Fitting a nanobody to a TonB C-terminal domain

How does a binder grip an exposed stretch of beta sheet where greasy side chains, charged groups and bare backbone lie side by side? Covering the hydrophobic parts releases water, but any polar group buried along with them needs a new partner. That was the problem posed by our target, a TonB C-terminal domain-containing protein from Bacteroidota.

The target sequence was: MKTASCLIICMLYLGFVHSYSQTNQQVTIQQEAQFPGGDQALIKYLYENMHWPEDIKGNVIDDQCMISLDVRADSMVENIVFLKKVGYGIDQQISELLKRKKFVPSIQNNIPVKMNIMLTIPIQYRKK

The starting nanobody was: EVQLVESGGGLVQAGGSLRLSCVASGIGANLEFAAWYRQPPGNERDWVATIFGDELHYADSVKGRFTVSRDNAKNTLYLQMNSLEPEDTATYYCWDASNRIWGQGTLVTVSS

Co-folded model of the target and the binder:
Amino acid sequence: MKTASCLIICMLYLGFVHSYSQTNQQVTIQQEAQFPGGDQALIKYLYENMHWPEDIKGNVIDDQCMISLDVRADSMVENIVFLKKVGYGIDQQISELLKRKKFVPSIQNNIPVKMNIMLTIPIQYRKK
Amino acid sequence: EVQLVESGGGLVQAGGSLRLSCVASGIGANLEFAAWYRQPPGNERDWVATIFGDELHYADSVKGRFTVSRDNAKNTLYLQMNSLEPEDTATYYCWDASNRIWGQGTLVTVSS
């Protein structure tokens, strides 16, 4: 909590209070790279477009994918690297679905730039 | 510039063990968030194991046989591989999430 709260507060504080003074020396981040509509929209997009596996172990998947990717200044996704896979063909589908979507790029000093982001995507599925 | 160098690969009989090392060097080098991947001959690179702060994650195919660990003093990530099978034959790569770089790989050959 403290480290996460401290980082969030510091970034908001720096962006709010010091955007003027930082244009001389520092990068001011006006927008972080993200999926259009944020995390909720990302999860909805993936779940609506995935084909869920028939041959899972047991009746439930309750897991997560952890992914590093770059969002280019032109909104395209590249350099997808998994830090945790779920299997069952889910990871490959996620990779392809992410590549098909234009993301919102990072805006720094009023310029779109490439930014790496980390995604943690819950994978919750009950076989019916 | 951060560089990763893997070592410890070689030829081993089925049932044997190997310990792979990945040494990170350069300004900003650390392996707090890092992964092992492997590429079997003629196949795509695939995820093996991850260390993510205090979290450890393993592909199902290696759970119980492989252990990832880190020595912060040496900036070194380890992959202890036990009960090796011919299907574990691959080039093993280290990936540093913080700097988003790959090592050059180390070849592991498991003979039957």
């Amino acid at each position: 909590m403290k480290t996460a709260s401290c980082l969030i507060i510091c970034m908001l504080y720096l962006g709010f209070v010091h955007s003027y003074s930082q244009t001389n020396q520092q990068v001011t981040i006006q927008q972080e790279a993200q999926f259009p509509g944020g995390d909720q929209a990302l999860i909805k997009y993936l779940y609506e477009n995935m084909h869920w596996p028939e041959d899972i172990k047991g009746n439930v998947i309750d897991d997560q994918c952890m992914i590093s990717l770059d969002v280019r200044a032109d909104s395209m996704v590249e350099n997808i690297v998994f830090l945790k896979k779920v299997g069952y063909g889910i990871d490959q589908q996620i990779s392809e679905l992410l590549k098909r979507k234009k993301f919102v790029p990072s805006i720094q000093n009023n310029i779109p730039v490439k930014m790496n982001i980390m995604l943690t995507i819950p994978i919750q599925y009950r076989k019916k | 510039e951060v560089q990763l160098v893997e070592s410890g690969g070689g030829l081993v009989q089925a049932g044997g063990s190997l310990r792979l090392s990945c040494v990170a060097s350069g300004i900003g080098a650390n392996l707090e968030f890092a992964a092992w991947y492997r590429q079997p001959p003629g196949n795509e690179r695939d995820w093996v194991a991850t260390i993510f702060g205090d979290e450890l994650h393993y592909a199902d195919s290696v759970k119980g046989r492989f252990t990832v660990s880190r020595d912060n003093a040496k900036n070194t990530l380890y992959l202890q591989m036990n009960s090796l099978e011919p299907e574990d034959t691959a080039t093993y790569y280290c990936w540093d999430a913080s700097n988003r770089i790959w090592g050059q790989g180390t070849l592991v050959t498991v003979s039957s």

Residues are numbered sequentially along each chain, not by an antibody scheme. Every structure and binding effect here came from computation, and none from measurement.

In the starting model, the target's L83 was surrounded by the binder's W47, T50, F52, W95 and A97, while the target's V81 met the binder's Y37, W95 and W102. Binder residues Y37, W47 and T50 hydrogen-bonded to the target's backbone. Salt bridges joined binder D46 to target K85, and binder R100 to target D70. Each round made a mutation in the best design so far, which I will call the parent.

1. We begin in the binder's CDR3, with R to N at position 100. The arginine formed a salt bridge with the target's D70 and lay against its N116. The mutation appeared highly detrimental to predicted binding, and the parent stayed. The variant could not be placed reliably on the target, so there were no new contacts to explain the result.

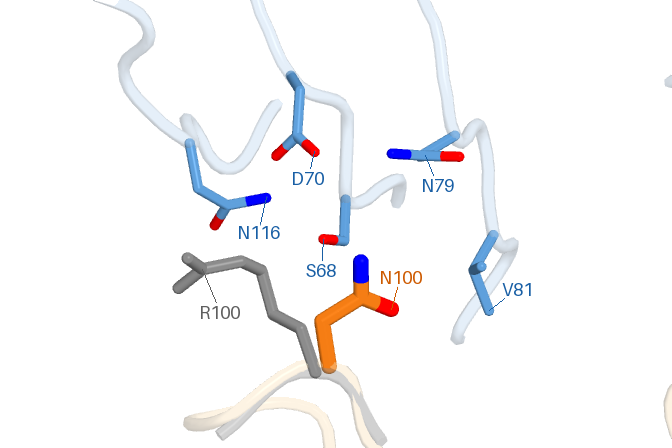
R to N at position 100, laid onto the parent's pose, with the old side chain gray, the new one orange and target residues including D70 and N116 blue. Only one of the repeated predictions is pictured each time, with dashes for its possible hydrogen bonds; the text goes by what most predictions agree on, which may be fewer bonds.

2. Next came H to E at position 57, in CDR2, where the histidine rested against the target's K84. Engineered into the parent, this mutation was predicted to loosen binding greatly. No dependable complex emerged, leaving the cause open. Putting an acid beside a lysine evidently did not guarantee a useful salt bridge.

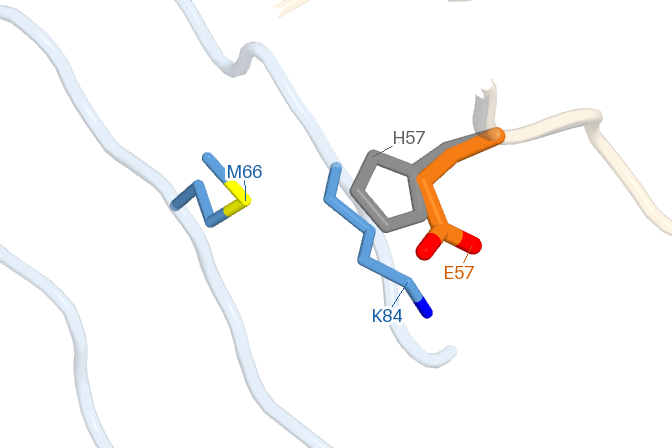
H to E at position 57, laid onto the parent's pose, beside target M66 and K84.

3. This round changed A to H at position 97, a CDR3 residue in contact with the target's L83. Carrying the histidine, the binder was expected to bind far less readily. Its placement was uncertain, but a ring may simply have been too large for a space that had held a methyl group.

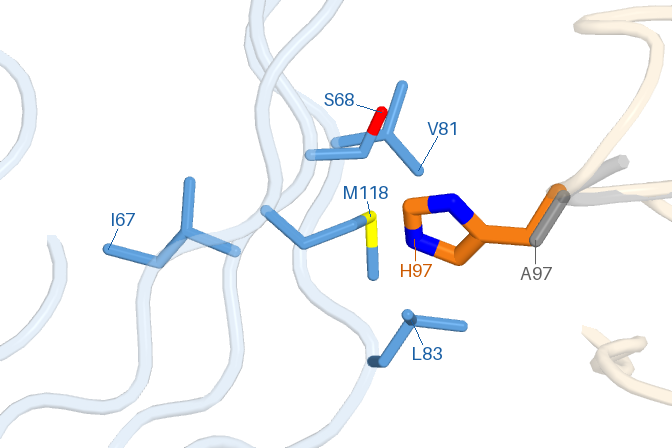
A to H at position 97, laid onto the parent's pose, near target S68, L83 and M118.

4. Back in CDR2, H to Y at position 57 replaced the ring lying against the target's K84. The mutation appeared detrimental to modelled binding. Tyrosine kept that contact and also reached the target's M66, so the contacts alone did not explain the decline. Notice that touching more of the target did not make a better design.

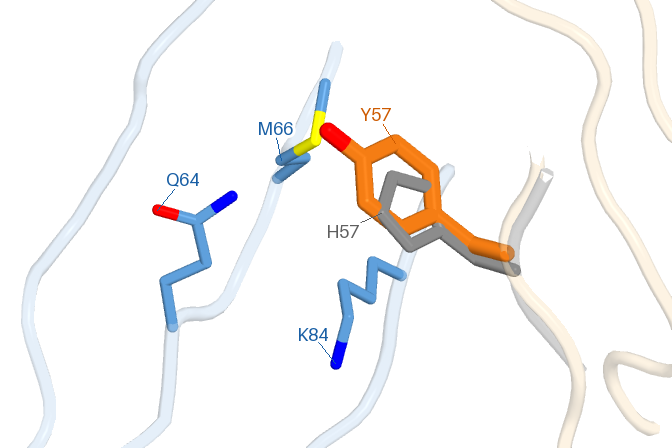
H to Y at position 57, with target Q64, M66 and K84.

5. Then came R to T at position 100, again replacing the arginine that paired with the target's D70 and touched its N116. Built into the parent, the mutation tightened predicted binding, and this design became the new parent. Threonine kept the N116 contact without the salt bridge. Since asparagine had fared badly, shortening alone was an unlikely explanation. Perhaps threonine's compact, branched shape suited the loop and cost little to hold still.

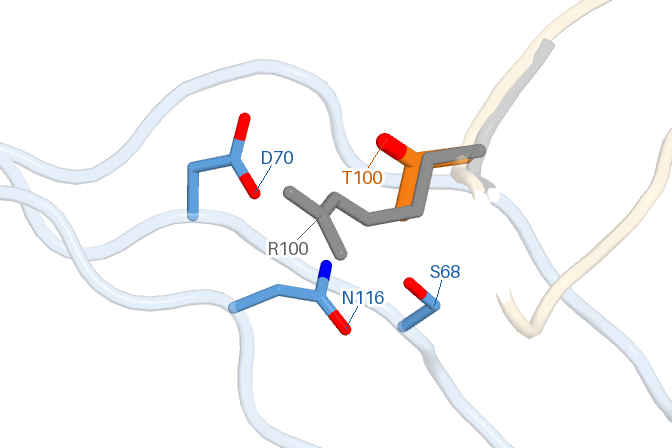
R to T at position 100, with target S68, D70 and N116.

6. In the new parent, A to V at position 97 enlarged a side chain that only grazed the target's L83 and M118. With valine, the binder was predicted to bind less readily. The valine settled against L83, and the binder's Y37 gained contact with the target's F82. Those gains did not account for the outcome, though a branched residue may have strained CDR3.

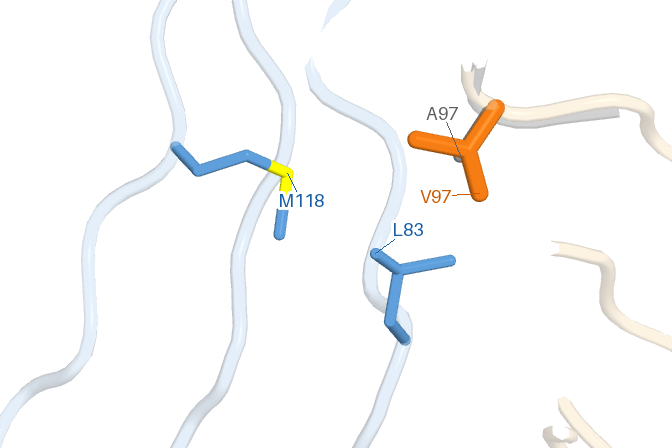
A to V at position 97, with target L83 and M118.

7. The next mutation was T to Y at position 100, where threonine leaned on the target's N116. It appeared severely detrimental to computed binding, so threonine stayed. The model offered no trustworthy arrangement of the two proteins. A large, rigid ring was plausibly hard to accommodate at this polar part of the site.

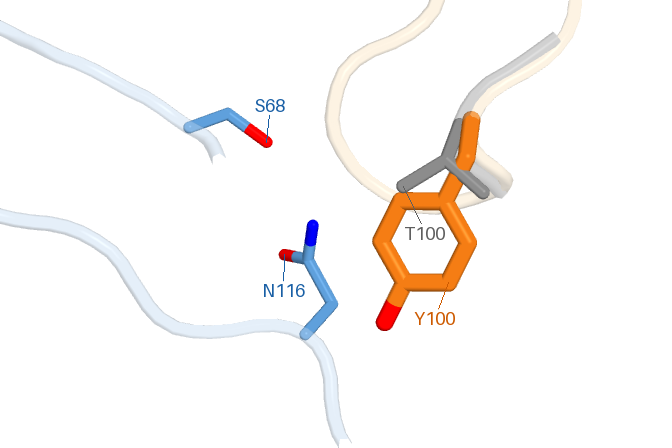
T to Y at position 100, laid onto the parent's pose, near target S68 and N116.

8. Elsewhere in CDR3, W to F at position 95 replaced a tryptophan spanning the target's S68, V81 and L83. Introduced into the parent, the mutation tightened modelled binding, and it was carried forward alongside T100. Phenylalanine let go of S68 but held V81 and L83. Around it, binder F33 gained contact with target M118, the backbone of binder A97 hydrogen-bonded to target N116, and binder T100 traded its N116 contact for a hydrogen bond to target D70. The smaller ring probably let its neighbours settle into a better fit.

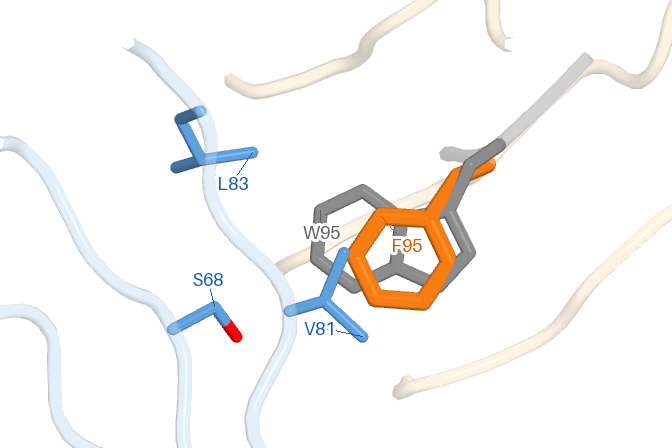
W to F at position 95, with target S68, V81 and L83.

9. Now consider T to K at position 100. In this parent, threonine hydrogen-bonded to the target's D70 and nestled against its D70 and N79. Bearing lysine, the binder was expected to bind much less readily. Lysine made no salt bridge with D70. It bonded instead to the backbone of target S68 and N79 and touched N79 and N116, while binder A97 lost its backbone bond to N116. The long chain may have disturbed the seating of the loop.

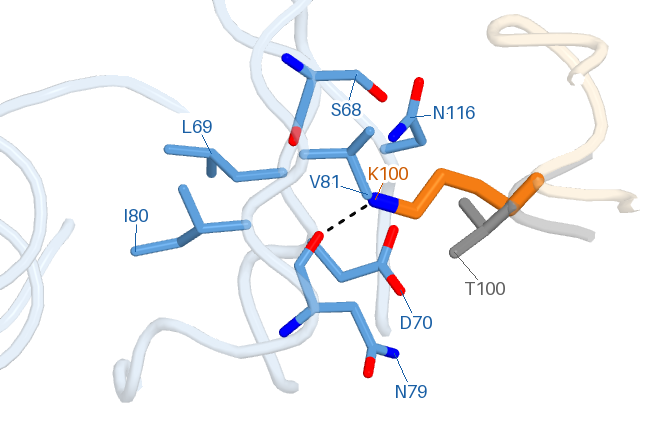
T to K at position 100, with target S68, D70, N79 and N116.

10. A to H at position 97 came up again, this time with the alanine touching the target's L83 and M118 and bonding through its backbone to N116. The mutation appeared strongly detrimental to predicted binding, and no reliable complex was found. The same result in two different parents strengthened the suspicion that there was little room here.

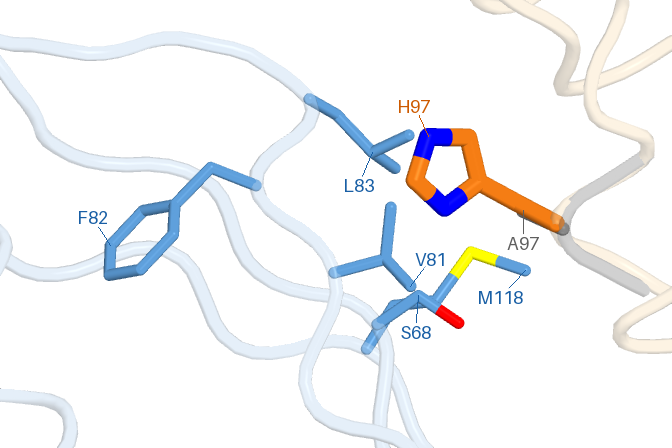
A to H at position 97, laid onto the parent's pose, near target V81, L83 and M118.

11. This round made H to N at position 57, where histidine now contacted both M66 and K84 of the target. Placed in the parent, the mutation sharply loosened computed binding. Asparagine kept only K84, and the backbone bond from binder A97 to target N116 disappeared. Given the glutamate and tyrosine results, histidine's particular size and polarity may have helped to position the whole binder.

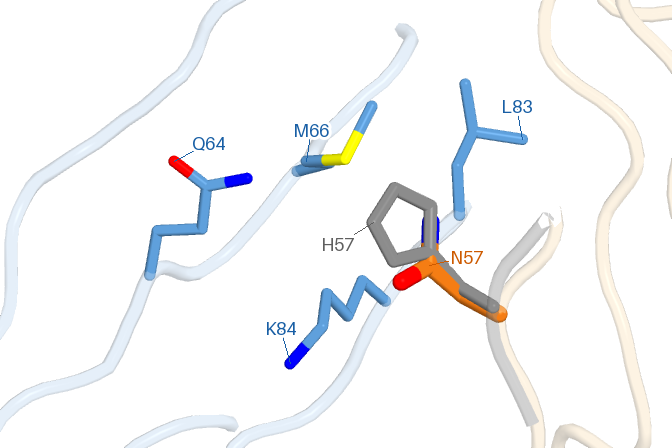
H to N at position 57, with target Q64, M66, L83 and K84.

12. Over in CDR1, F to W at position 33 enlarged the ring that lay on the target's M118. So altered, the binder was predicted to bind far less readily. Tryptophan still touched M118, but binder A97 lost its backbone bond to target N116. The extra bulk may have propped the neighbouring CDR3 out of position.

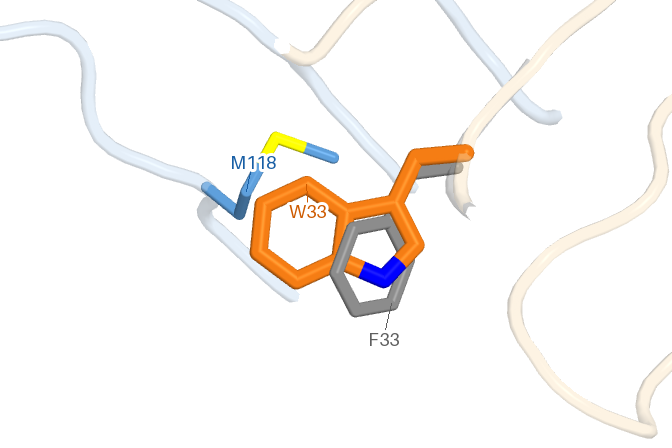
F to W at position 33, with target M118.

13. T to V at position 50, in CDR2, swapped a hydroxyl for a methyl. The threonine had both touched the target's L83 and hydrogen-bonded to its backbone. The mutation appeared detrimental to modelled binding. Valine kept the contact but could not make the bond. The binder also lost hydrogen bonds from W47 to target L83 and from T100 to target D70, along with Y37's contact with target V81, although its A97 backbone gained a bond to target S68. Because valine and threonine are so alike in shape, the hydroxyl was probably what mattered.

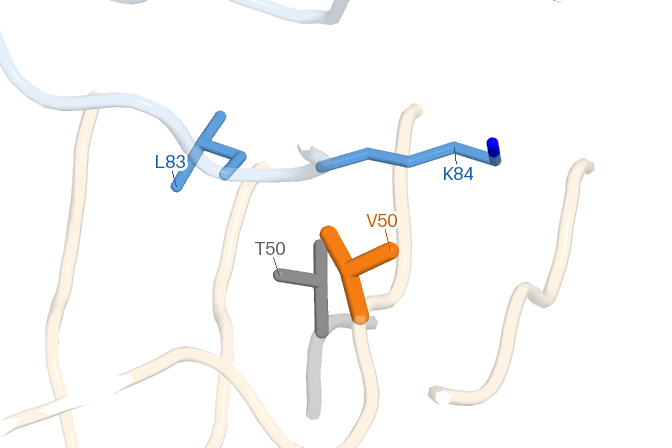
T to V at position 50, with target L83 and K84.

14. Next was F to L at position 95, where the ring covered the target's V81 and L83. Engineered into the parent, this mutation loosened predicted binding. Leucine reached only V81, and a new backbone bond from binder A97 to target S68 apparently did not compensate. Being hydrophobic seemed insufficient without the reach of the ring.

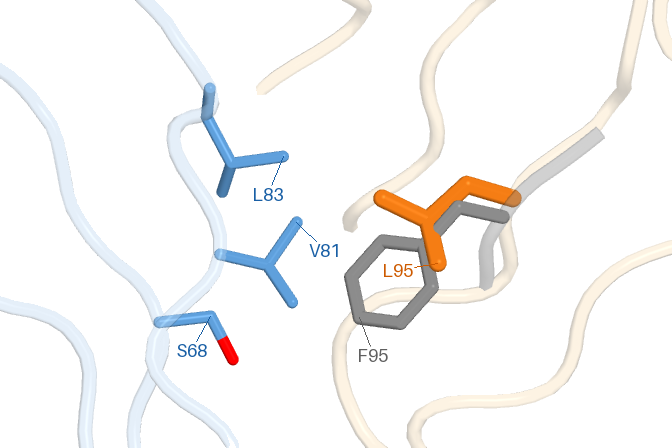
F to L at position 95, with target S68, V81 and L83.

15. In CDR2, F to V at position 52 replaced a ring lying across the target's M66, L83 and M118. With valine there, the binder was expected to bind much less readily. Only the M66 contact survived. Flexible methionines mould well around aromatic rings, and the short valine likely left much of this greasy patch uncovered.

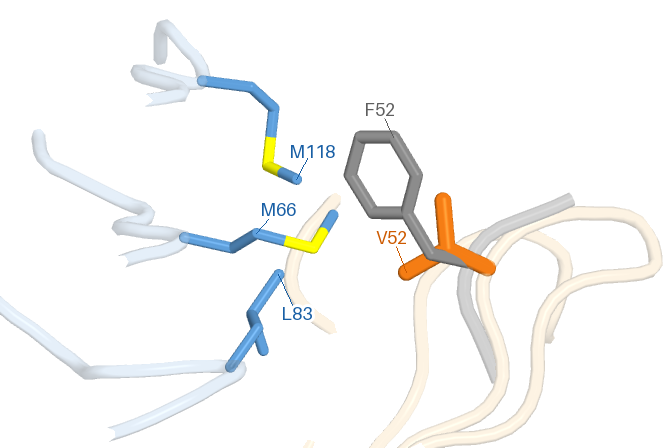
F to V at position 52, with target M66, L83 and M118.

16. Then came A to T at position 97, where alanine sat against the target's L83 and M118, its backbone bonded to N116. The mutation appeared very detrimental to computed binding, and the variant had no convincing placement. Histidine, valine and threonine had all fared worse than alanine, which suggested a size limit. A hydroxyl among hydrophobic neighbours may have added to the cost.

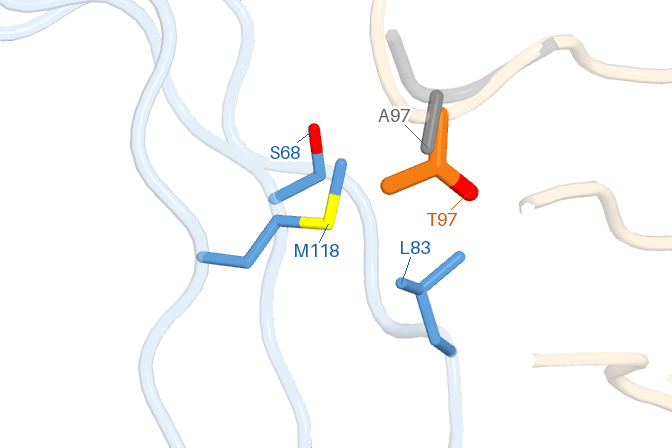
A to T at position 97, laid onto the parent's pose, near target S68, L83 and M118.

17. Returning to CDR1, F to L at position 33 exchanged the ring on the target's M118 for an aliphatic chain. Built into the parent, the mutation greatly loosened modelled binding. Leucine touched target L83 instead, binder F52 lost its own contact with L83, and binder A97 lost its backbone bond to target N116. Taken with the tryptophan result, this suggested that phenylalanine was a well-sized spacer for its neighbours.

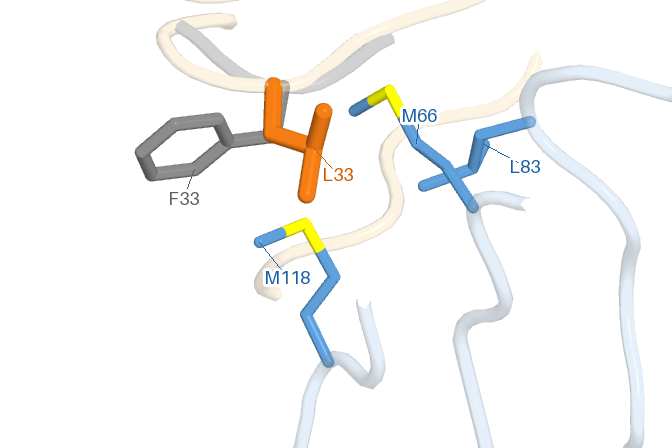
F to L at position 33, with target M66, L83 and M118.

18. T to M at position 50 replaced the threonine that touched the target's L83 and bonded to its backbone. Carrying methionine, the binder was predicted to bind far less readily. No credible complex was available to inspect. Methionine lacks the hydroxyl, as valine does, and its added length may explain why it fared worse still.

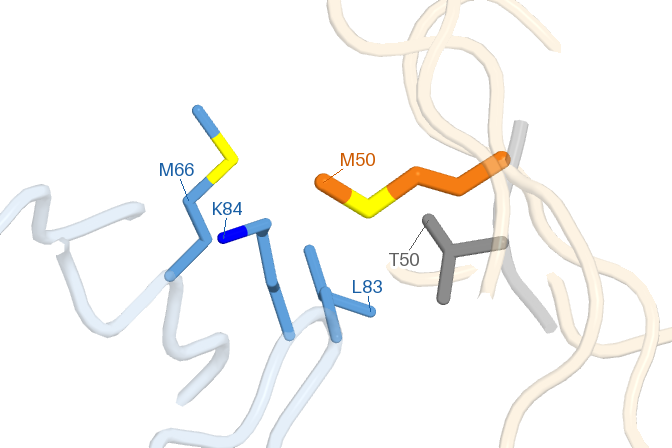
T to M at position 50, laid onto the parent's pose, near target M66, L83 and K84.

19. This round made F to V at position 95, again replacing the ring over the target's V81 and L83. The mutation appeared detrimental to predicted binding, and the parent was kept. Like leucine, valine held V81 and lost L83, while the backbone of binder A97 gained a bond to target S68. Phenylalanine seemed large enough to span both hydrophobic residues without the bulk of tryptophan.

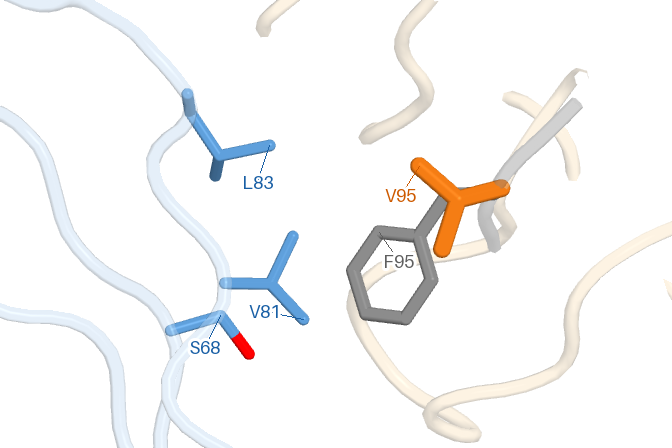
F to V at position 95, with target S68, V81 and L83.

The best design overall was therefore the one from round 8, carrying R to T at position 100 and W to F at position 95. It was predicted to bind far better than the starting nanobody, and its interface was modelled with confidence.

Its sequence was: EVQLVESGGGLVQAGGSLRLSCVASGIGANLEFAAWYRQPPGNERDWVATIFGDELHYADSVKGRFTVSRDNAKNTLYLQMNSLEPEDTATYYCFDASNTIWGQGTLVTVSS

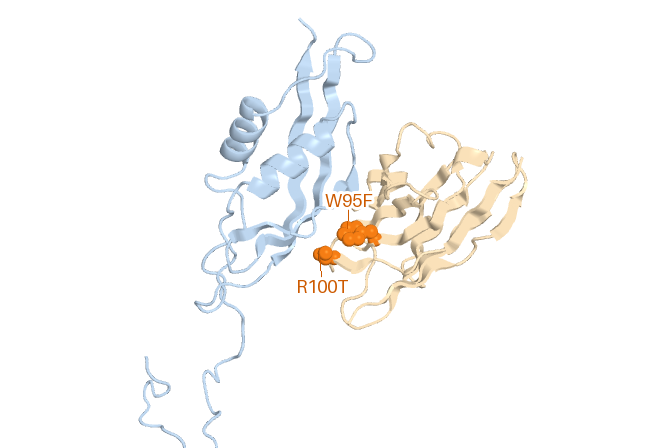
The whole final complex, with the target pale blue, the binder pale orange and the side chains that differ from the start as orange spheres.

So what did this target want from a binder? The predictions favored well-fitted aromatic cover for the target's M66, V81, L83 and M118, supplied by phenylalanines at binder positions 33, 52 and 95. Smaller aliphatic residues fared worse at all three, and so did tryptophan at 33 and 95. The binder's framework residues Y37, W47 and W102 completed that cover, and its D46 paired with target K85, though none of these was varied.

Around that core, the predictions favored compact residues on the binder. Threonine at 50 bonded to the backbone of target L83, and threonine at 100 bonded to target D70. Histidine at 57 lay against target M66 and K84, while alanine at 97 fitted beside L83 and M118 with its backbone bonded to target N116. The predictions argued against enlarging position 97, removing the hydroxyl at 50, putting a long or bulky side chain at 100, or choosing a charge merely because the opposite one lay nearby.